Designing a minibinder against a Fulvivirga 2'-5' RNA ligase family protein

The target is a 2'-5' RNA ligase family protein from Fulvivirga. The site spans strands, loops and a short stretch of helix, and mixes aromatic and aliphatic side chains with many lysines and arginines. The binder is a helical miniprotein of 71 residues.

Target sequence: MTEKQLYFIALVPPEPIYSEVSELKNLLAREYGSKAGLRSPPHITLHMPFKNKVEKELDLKRCISDLAKNAAPFTLSLNGFGHFSERVIYINVDGQDELTSLFYSIADVMKKQFNVFNSDYKNRGFNPHMTIAFRDLKKHAFQKAWPEFEHKPFNEQFMVSSLCLLKHNGKSWDEFYTAKFNSY

Starting binder: MNEKLFDELMSKFFDVGDSYFDEPLTPEVFDKIISEMKKAYKEVVKKYSELKSELPDNEDSYIEIAFKRQQ

Here is the predicted structure of the unmutated complex.
């Protein structure tokens, strides 16, 4: 019998962005009833949730460390808000080549070493974003909330210098393991 | 792609995820969510059979989109 747990791989922003985004998630929960965002830290997903054997957890941490060792820090910009359909509100992440390269490197390593598939990108592409409300955000609540966010300023920059492995504890996602990029 | 059809699929996928919101998210619940999303995809494809050429190749592509947008 092989026990499995749930993980995903993401970038977690530093302070003050971490607290700023957390406050937005709290606002959406209190004022618009969308609590799903409170179950994870602020993040940009690089690999969607996957099952992994607990006995392979040390190998997974080593994999995250090796990916981080082969990456150099880079700057990301967050600019305003967007939505997917009437069910997701997110902060826009400006695309850049280093982020896209990291995304595909993670997908390749996870497929080859863990037989875990992130995506079939033949037709989809990588669309980085920082979600603040989803899942339990219903159409009615979205219609009330989105006008408050559509033109709301949010302009932040941060240095991406680490990669985070998150692990589900049954209630929420824990920042389980963080590996620093190779500093220059 | 038909934007209305895409929005219907996404709405159904998020509703599936929301129906499990109060359950602990175990690997077993995760599998149930995936299974229900696949069922929802098949129902939409059947309903819109004349438009199936405008959908992604399979339900796994839609499930991938939903999970990424849920994270």
């Amino acid at each position: 019998m092989t026990e499995k747990q749930l993980y995903f791989i993401a970038l977690v922003p530093p302070e003050p962005i971490y607290s700023e985004v957390s406050e937005l998630k709290n606002l959406l929960a209190r004022e618009y009833g969308s609590k799903a965002g409170l179950r994870s830290p602020p993040h940009i997903t690089l690999h969607m949730p996957f099952k992994n054997k607990v006995e392979k957890e040390l190998d997974l941490k080593r994999c995250i460390s090796d990916l981080a060792k082969n990456a150099a820090p880079f700057t990301l910009s967050l600019n305003g808000f967007g939505h997917f359909s009437e069910r997701v509100i997110y902060i826009n992440v400006d695309g850049q080549d280093e982020l896209t390269s990291l995304f595909y490197s993670i997908a390749d390593v996870m497929k080859k070493q863990f037989n875990v598939f992130n995506s079939d990108y033949k037709n989809r592409g990588f669309n980085p974003h920082m979600t603040i409300a989803f899942r339990d955000l219903k159409k009615h609540a979205f219609q009330k909330a989105w006008p408050e966010f559509e033109h709301k300023p949010f302009n932040e920059q941060f240095m991406v210098s680490s990669l985070c492995l998150l692990k589900h504890n049954g209630k929420s996602w824990d920042e389980f393991y963080t590996a620093k990029f190779n500093s220059y | 792609m038909n934007e209305k059809l895409f929005d219907e699929l996404m709405s159904k996928f998020f509703d599936v995820g929301d129906s499990y919101f109060d359950e602990p998210l175990t690997p077993e619940v995760f599998d149930k969510i995936i299974s229900e999303m696949k069922k929802a995809y098949k129902e939409v494809v059947k309903k819109y059979s004349e438009l199936k050429s405008e959908l992604p190749d399979n339900e796994d592509s839609y499930i991938e989109i939903a999970f990424k947008r849920q994270q």

All structures and shifts in binding described here are computed predictions, not laboratory measurements. Each variant is made from, and compared with, the best design so far, called the parent. Changes are always in the binder, and their contact partners are on the target.

1. D18->E + F30->M + I65->T. In helix 1, D18 forms a salt bridge with target K138 and lies against R135 and D136. F30 in helix 2 rests on target L6, P49 and K51, and I65 in helix 3 meets target R124. The result is a large predicted loss. No reliable binding pose emerges, so the cause cannot be traced to any one change.

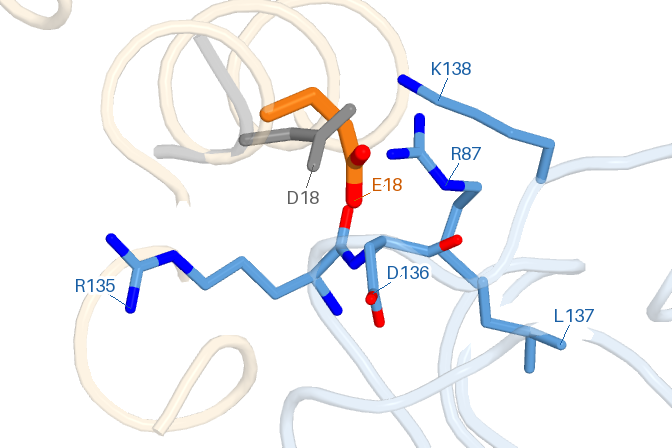
D18->E laid onto the parent's pose, with the old side chain gray, the new one orange, and target residues including R135, D136 and K138 blue. These views use one predicted model apiece and draw its polar contacts as dashes; a bond that most other predictions lack is treated as absent in the text.

2. F21->K + E64->M + Q70->D. Loop residue F21 nestles among target K35, A36, R39, R135 and D136. In helix 3, E64 touches target M48 and S119, and Q70 touches F134. The combination is predicted to diminish binding. M64 extends its contacts and D70 pairs with target R135, but K21 keeps only a backbone hydrogen bond to R39. Losing the ring may outweigh those additions.

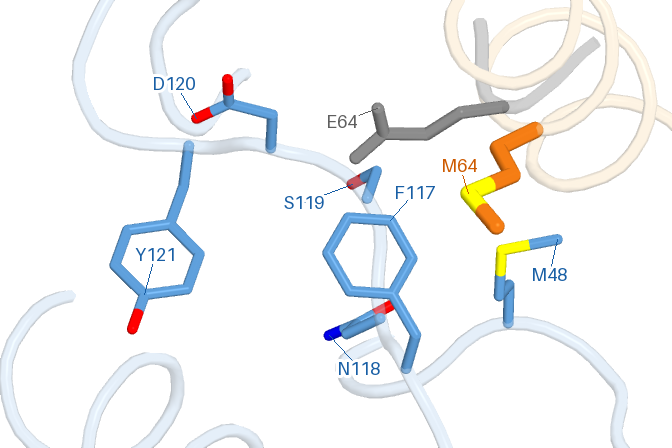
E64->M beside target M48, F117, N118 and S119.

3. D15->W + F30->M + R69->I. D15 in helix 1 forms salt bridges with target R87 and K138, F30 covers the patch around target P49, and R69 in helix 3 leans on target F84. This set is predicted to be strongly deleterious, and the binder cannot be placed with confidence. Removing an acid from between positive charges is one plausible cause.

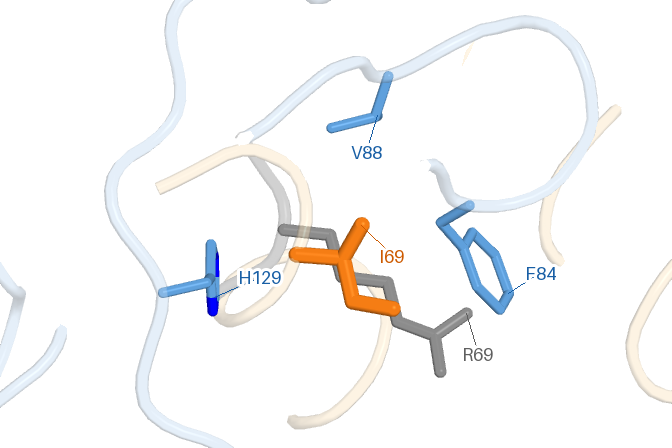
R69->I near target F84, V88 and H129.

4. D15->Y + F21->N + E64->L. D15 pairs with target R87 and K138, F21 sits by target K35 and R39, and E64 meets target M48. A large loss is predicted. There is no dependable pose to inspect, though tyrosine lacks the aspartate's charge and asparagine lacks the ring's nonpolar surface.

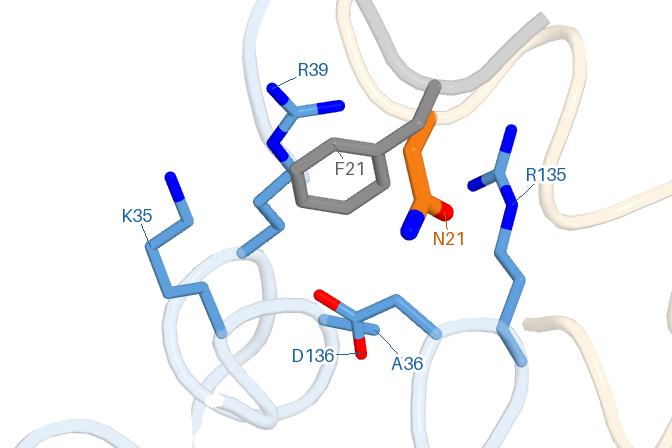
F21->N laid onto the parent's pose, among target K35, A36, R39 and R135.

5. S11->N + D15->P + D57->A. The backbone of S11 hydrogen-bonds to target R87, D15 bridges R87 and K138, and loop residue D57 has no lasting partner. These changes are predicted to be deleterious. N11 still bonds to target R87, but P15 only grazes it, and binder F14 comes off target R87 and V88. Proline removes the charge and may also distort helix 1.

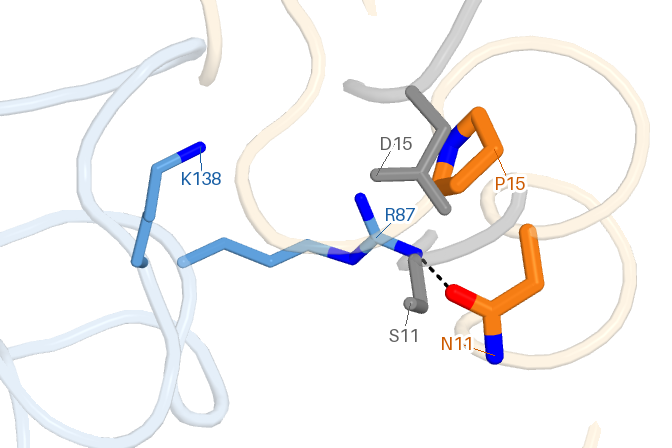
S11->N + D15->P beside target R87 and K138.

6. F14->D + P24->N + D31->E. F14 in helix 1 lies on target R87 and V88, loop residue P24 skims target G170, and D31 in helix 2 pairs with target K51. Predicted binding diminishes sharply, leaving no trustworthy pose. Putting a charge where a ring meets valine could be costly, but that change is not tested alone.

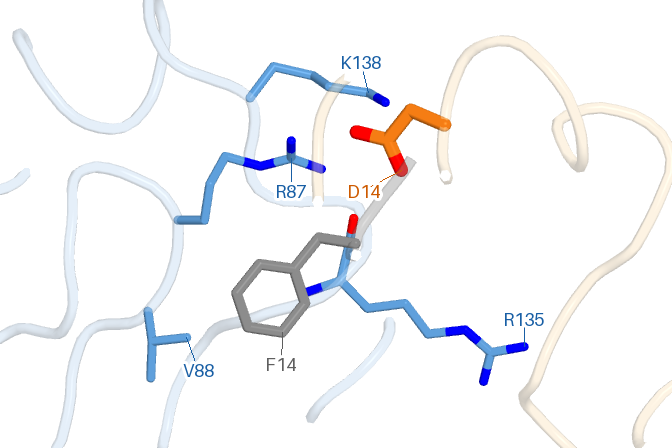
F14->D laid onto the parent's pose, near target R87, V88 and R135.

7. I65->F + K68->Y + R69->Y. All are in helix 3, where I65 touches target R124, the K68 backbone bonds to target H129, and R69 rests on target F84. The trio is predicted to boost binding and becomes the parent. F65 stays on target R124, Y68 lies against T45 and H129, and Y69 keeps F84 while adding a hydrogen bond to N127. Aromatic rings probably fill this partly polar surface better, although the credit belongs to the set.

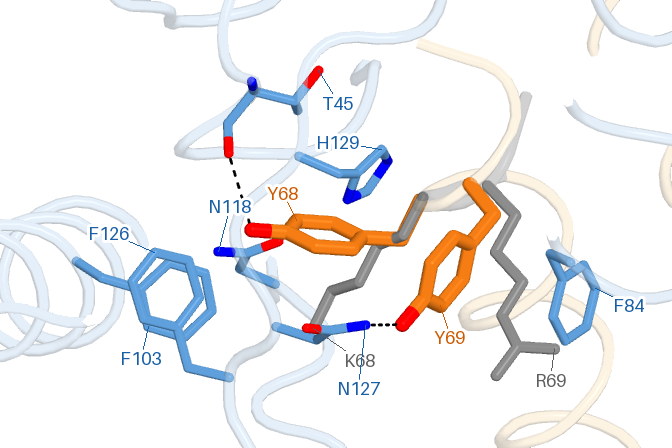
K68->Y + R69->Y with target T45, F84, N127 and H129.

8. F14->A + E23->K + D31->H. F14 now contacts target R87, V88 and R135, loop residue E23 brushes target G170, and D31 pairs with target K51. The predicted loss is large. A14 retains only target R135, K23 and H31 find no stable partners, and the binder shifts position. Losing both the ring and the salt bridge likely loosens separate parts of the interface.

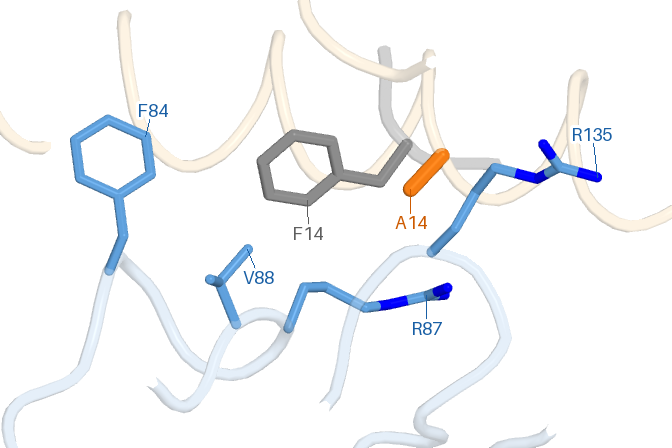
F14->A near target F84, R87, V88 and R135.

9. D15->F + F30->M + Y68->S. D15 bridges target R87 and K138, F30 covers target L6, P49 and K51, and Y68 meets target T45 and H129. Together the changes are predicted to diminish binding greatly. F15 makes no persistent contact, M30 reaches only target L6, and S68 offers just a backbone bond to H129. Each position gives something up, so all may contribute.

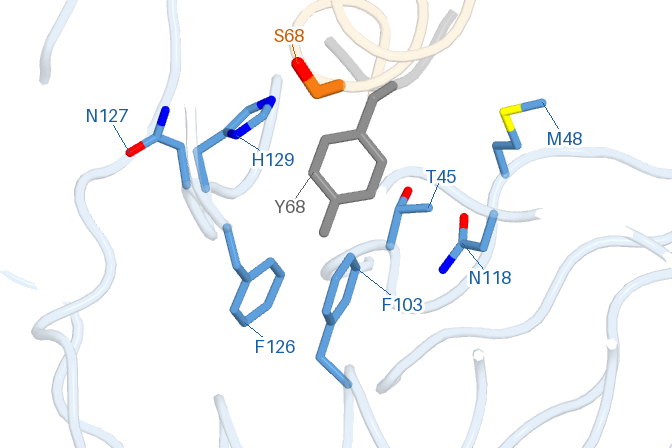
Y68->S with target T45, M48, N127 and H129.

10. M37->K. This helix 2 methionine has no regular contact with the target. The change brings a predicted gain and is carried forward. K37 does not engage the target either. Elsewhere, binder F14 gains target F134, F67 gains P49, and Y68 bonds to the G125 backbone while leaving H129; binder Q71 also sheds some contacts. The effect is presumably indirect, and the contacts do not explain it.

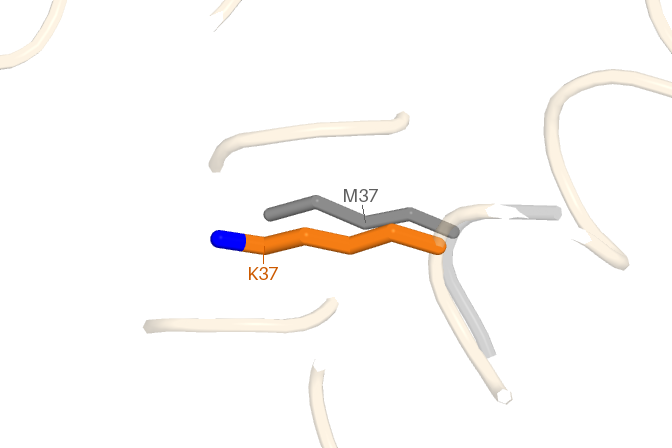
M37->K, with no target residue close enough to be drawn.

11. S11->D + E64->H + Q71->I. S11 bonds through its backbone to target R87, and E64 lightly touches the surface around target M48. The terminal Q71 hydrogen-bonds to target T45 and H129. The variant is predicted to be deleterious. D11 adds salt bridges to target R87 and K139, H64 rests on M48, and I71 moves to P49 and W173. The lost hydrogen bonds at the terminus may matter more than the new charge pairs.

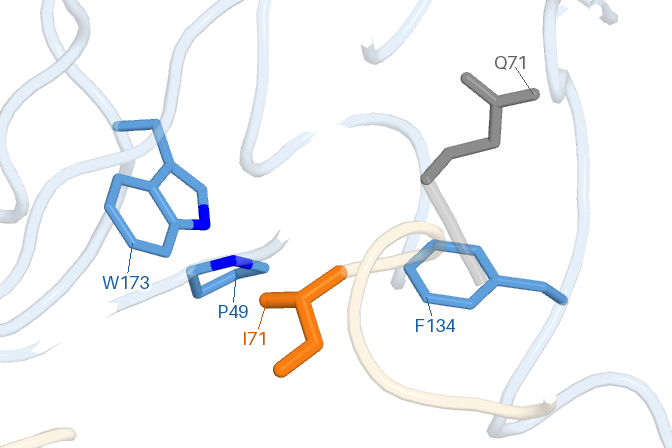
Q71->I with the parent laid onto the new pose, near target P49, F134 and W173.

12. E3->K + F67->M + Q70->S. E3 in helix 1 has no steady partner, while in helix 3 F67 lies on target M48 and P49, and Q70 on F134. This combination is predicted to be beneficial and becomes the parent. K3 stays free, M67 keeps target M48, and S70 hardly reaches F134. Meanwhile the backbones of binder E64 and F65 bond to target R124, and Y68 gains F84. Smaller side chains may let helix 3 settle better, though no change is isolated.

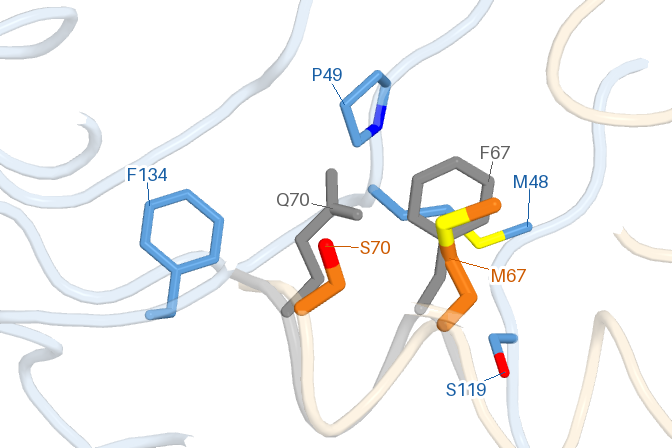
F67->M + Q70->S beside target M48, P49 and F134.

13. D18->K + P27->Q + E64->Q. D18 pairs with target K138 but sits near the like-charged D136. P27 in helix 2 touches target K4, Q5 and K51, and E64 meets target Y121 and makes backbone bonds to S119 and R124. A large predicted loss follows. K18 disengages, Q27 loses target Q5, and Q64 bonds to the N118 backbone instead. Despite the nearby acid, the basic surroundings of binder position 18 probably disfavor lysine.

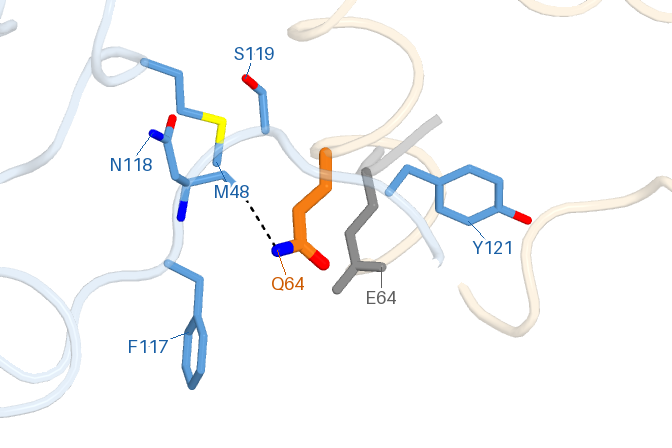
E64->Q near target M48, N118, S119 and Y121.

14. D7->F + F21->W + P27->A. D7 in helix 1 hydrogen-bonds to target S85, F21 lies among target K35, A36, R39 and R135, and P27 meets target K4, Q5 and K51. Binding is predicted to diminish. F7 finds target E86, R87 and K139, but the W21 side chain rests only on R135, and A27 loses Q5. Tryptophan may be too bulky to sit as phenylalanine does.

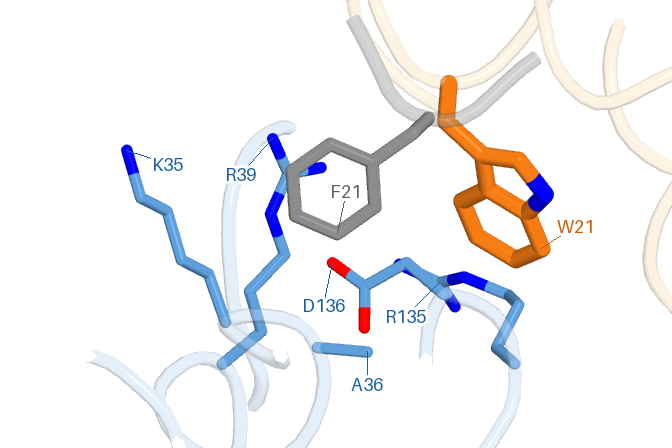
F21->W among target K35, A36, R39 and R135.

15. F14->L + F21->K + Q71->I. F14 spans target R87, V88, F134 and R135, and F21 occupies the patch by target R39. Q71 touches target T45 and M48, with backbone bonds to H43 and T45. The outcome is a predicted loss. L14 misses target V88 and F134, K21 keeps only its backbone bond to R39, and I71 moves to P49. Reduced nonpolar contact at binder positions 14 and 21 is a likely contributor.

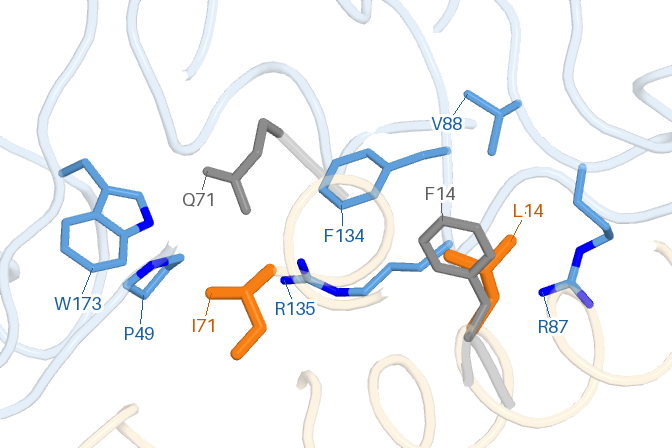
Q71->I + F14->L with the parent laid onto the new pose, near target P49, R87, V88 and R135.

16. F14->M + D15->I + F21->I. F14 and D15 share target R87, with D15 also pairing with K138, while F21 contacts target K35, A36, R39 and R135. The changes are predicted to be highly deleterious. M14 preserves the ring's partners, but I15 loses the salt bridges and I21 holds only target R39. That points toward positions 15 and 21 without clearing the methionine.

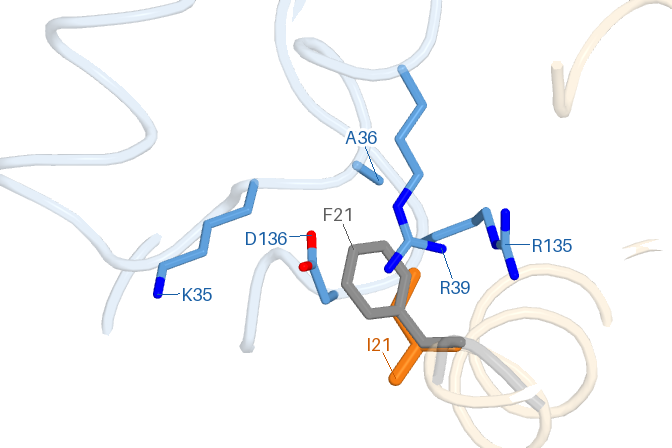
F21->I beside target K35, A36, R39 and R135.

17. F6->Y + P27->A + S61->N. F6 in helix 1 leans on target S85, P27 on target K4, Q5 and K51, and S61 in helix 3 just reaches target Y121. A loss is predicted. Y6 keeps target S85, A27 again loses Q5, and N61 meets R124, while binder E64 gives up its backbone bonds to S119 and R124. Either the missing proline or a disturbed helix 3 could be responsible.

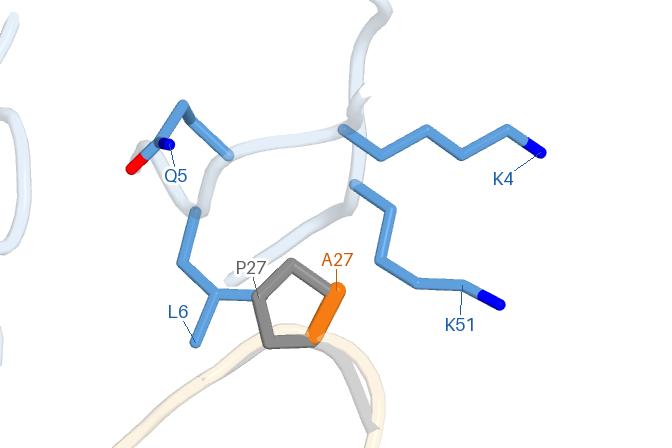
P27->A near target K4, Q5, L6 and K51.

18. F14->Q + T26->L + F65->Y. F14 covers target R87, V88, F134 and R135, and loop residue T26 grazes target L6. F65 rests on target Y121 and makes a backbone bond to R124. This set is predicted to diminish binding severely. The binder shifts, with Q14 losing target F134 and R135, L26 making only faint contact, and Y65 lying on R124 without the backbone bond. A polar amide is probably a poor substitute for the ring at position 14, though the other changes may contribute.

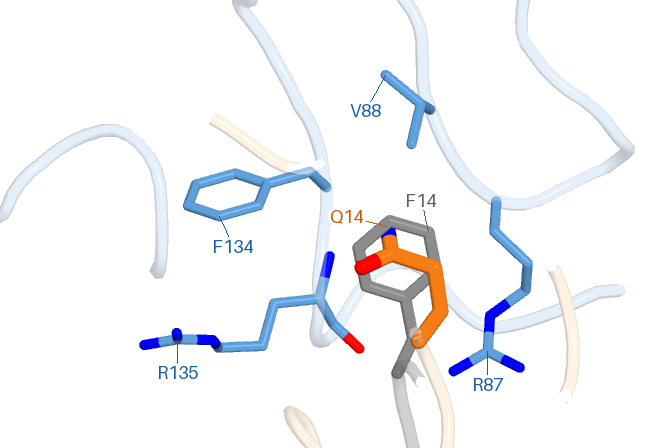
F14->Q with target R87, V88, F134 and R135.

The best design overall is variant 12, which carries E3->K + M37->K + I65->F + F67->M + K68->Y + R69->Y + Q70->S. It shows a large predicted gain over the start, and its interface is modelled with confidence.

Final binder: MNKKLFDELMSKFFDVGDSYFDEPLTPEVFDKIISEKKKAYKEVVKKYSELKSELPDNEDSYIEFAMYYSQ

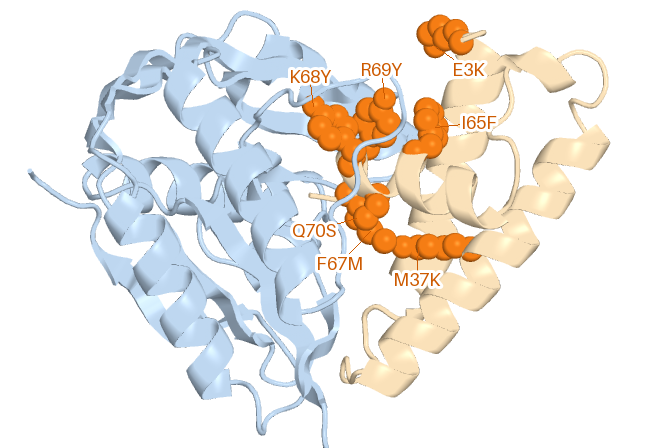
The whole final complex, with the target pale blue, the binder pale orange, and side chains that differ from the start as orange spheres.

Against this target, the predictions favor acids facing its positive charges: binder D15 at target R87 and K138, D18 at K138, and D31 at K51. They also favor phenylalanines alongside those pairs, with binder F14 on target V88 and F134, F21 by A36 and R39, and F30 on L6 and P49. Binder P27 appears to suit the surface around target Q5.

In helix 3, the favored arrangement has aromatics at 65, 68 and 69, facing target Y121, H129 and F84. Smaller side chains sit at 67 and 70, while E64 and the terminal Q71 are retained. Lysine at binder position 37 is the only change predicted to help in a test on its own; the other preferences are inferred from combinations.

The predictions argue against removing or lengthening the paired acids, replacing the phenylalanines at 14, 21 and 30 even with other hydrophobic residues, putting proline within helix 1, or ending the chain in isoleucine.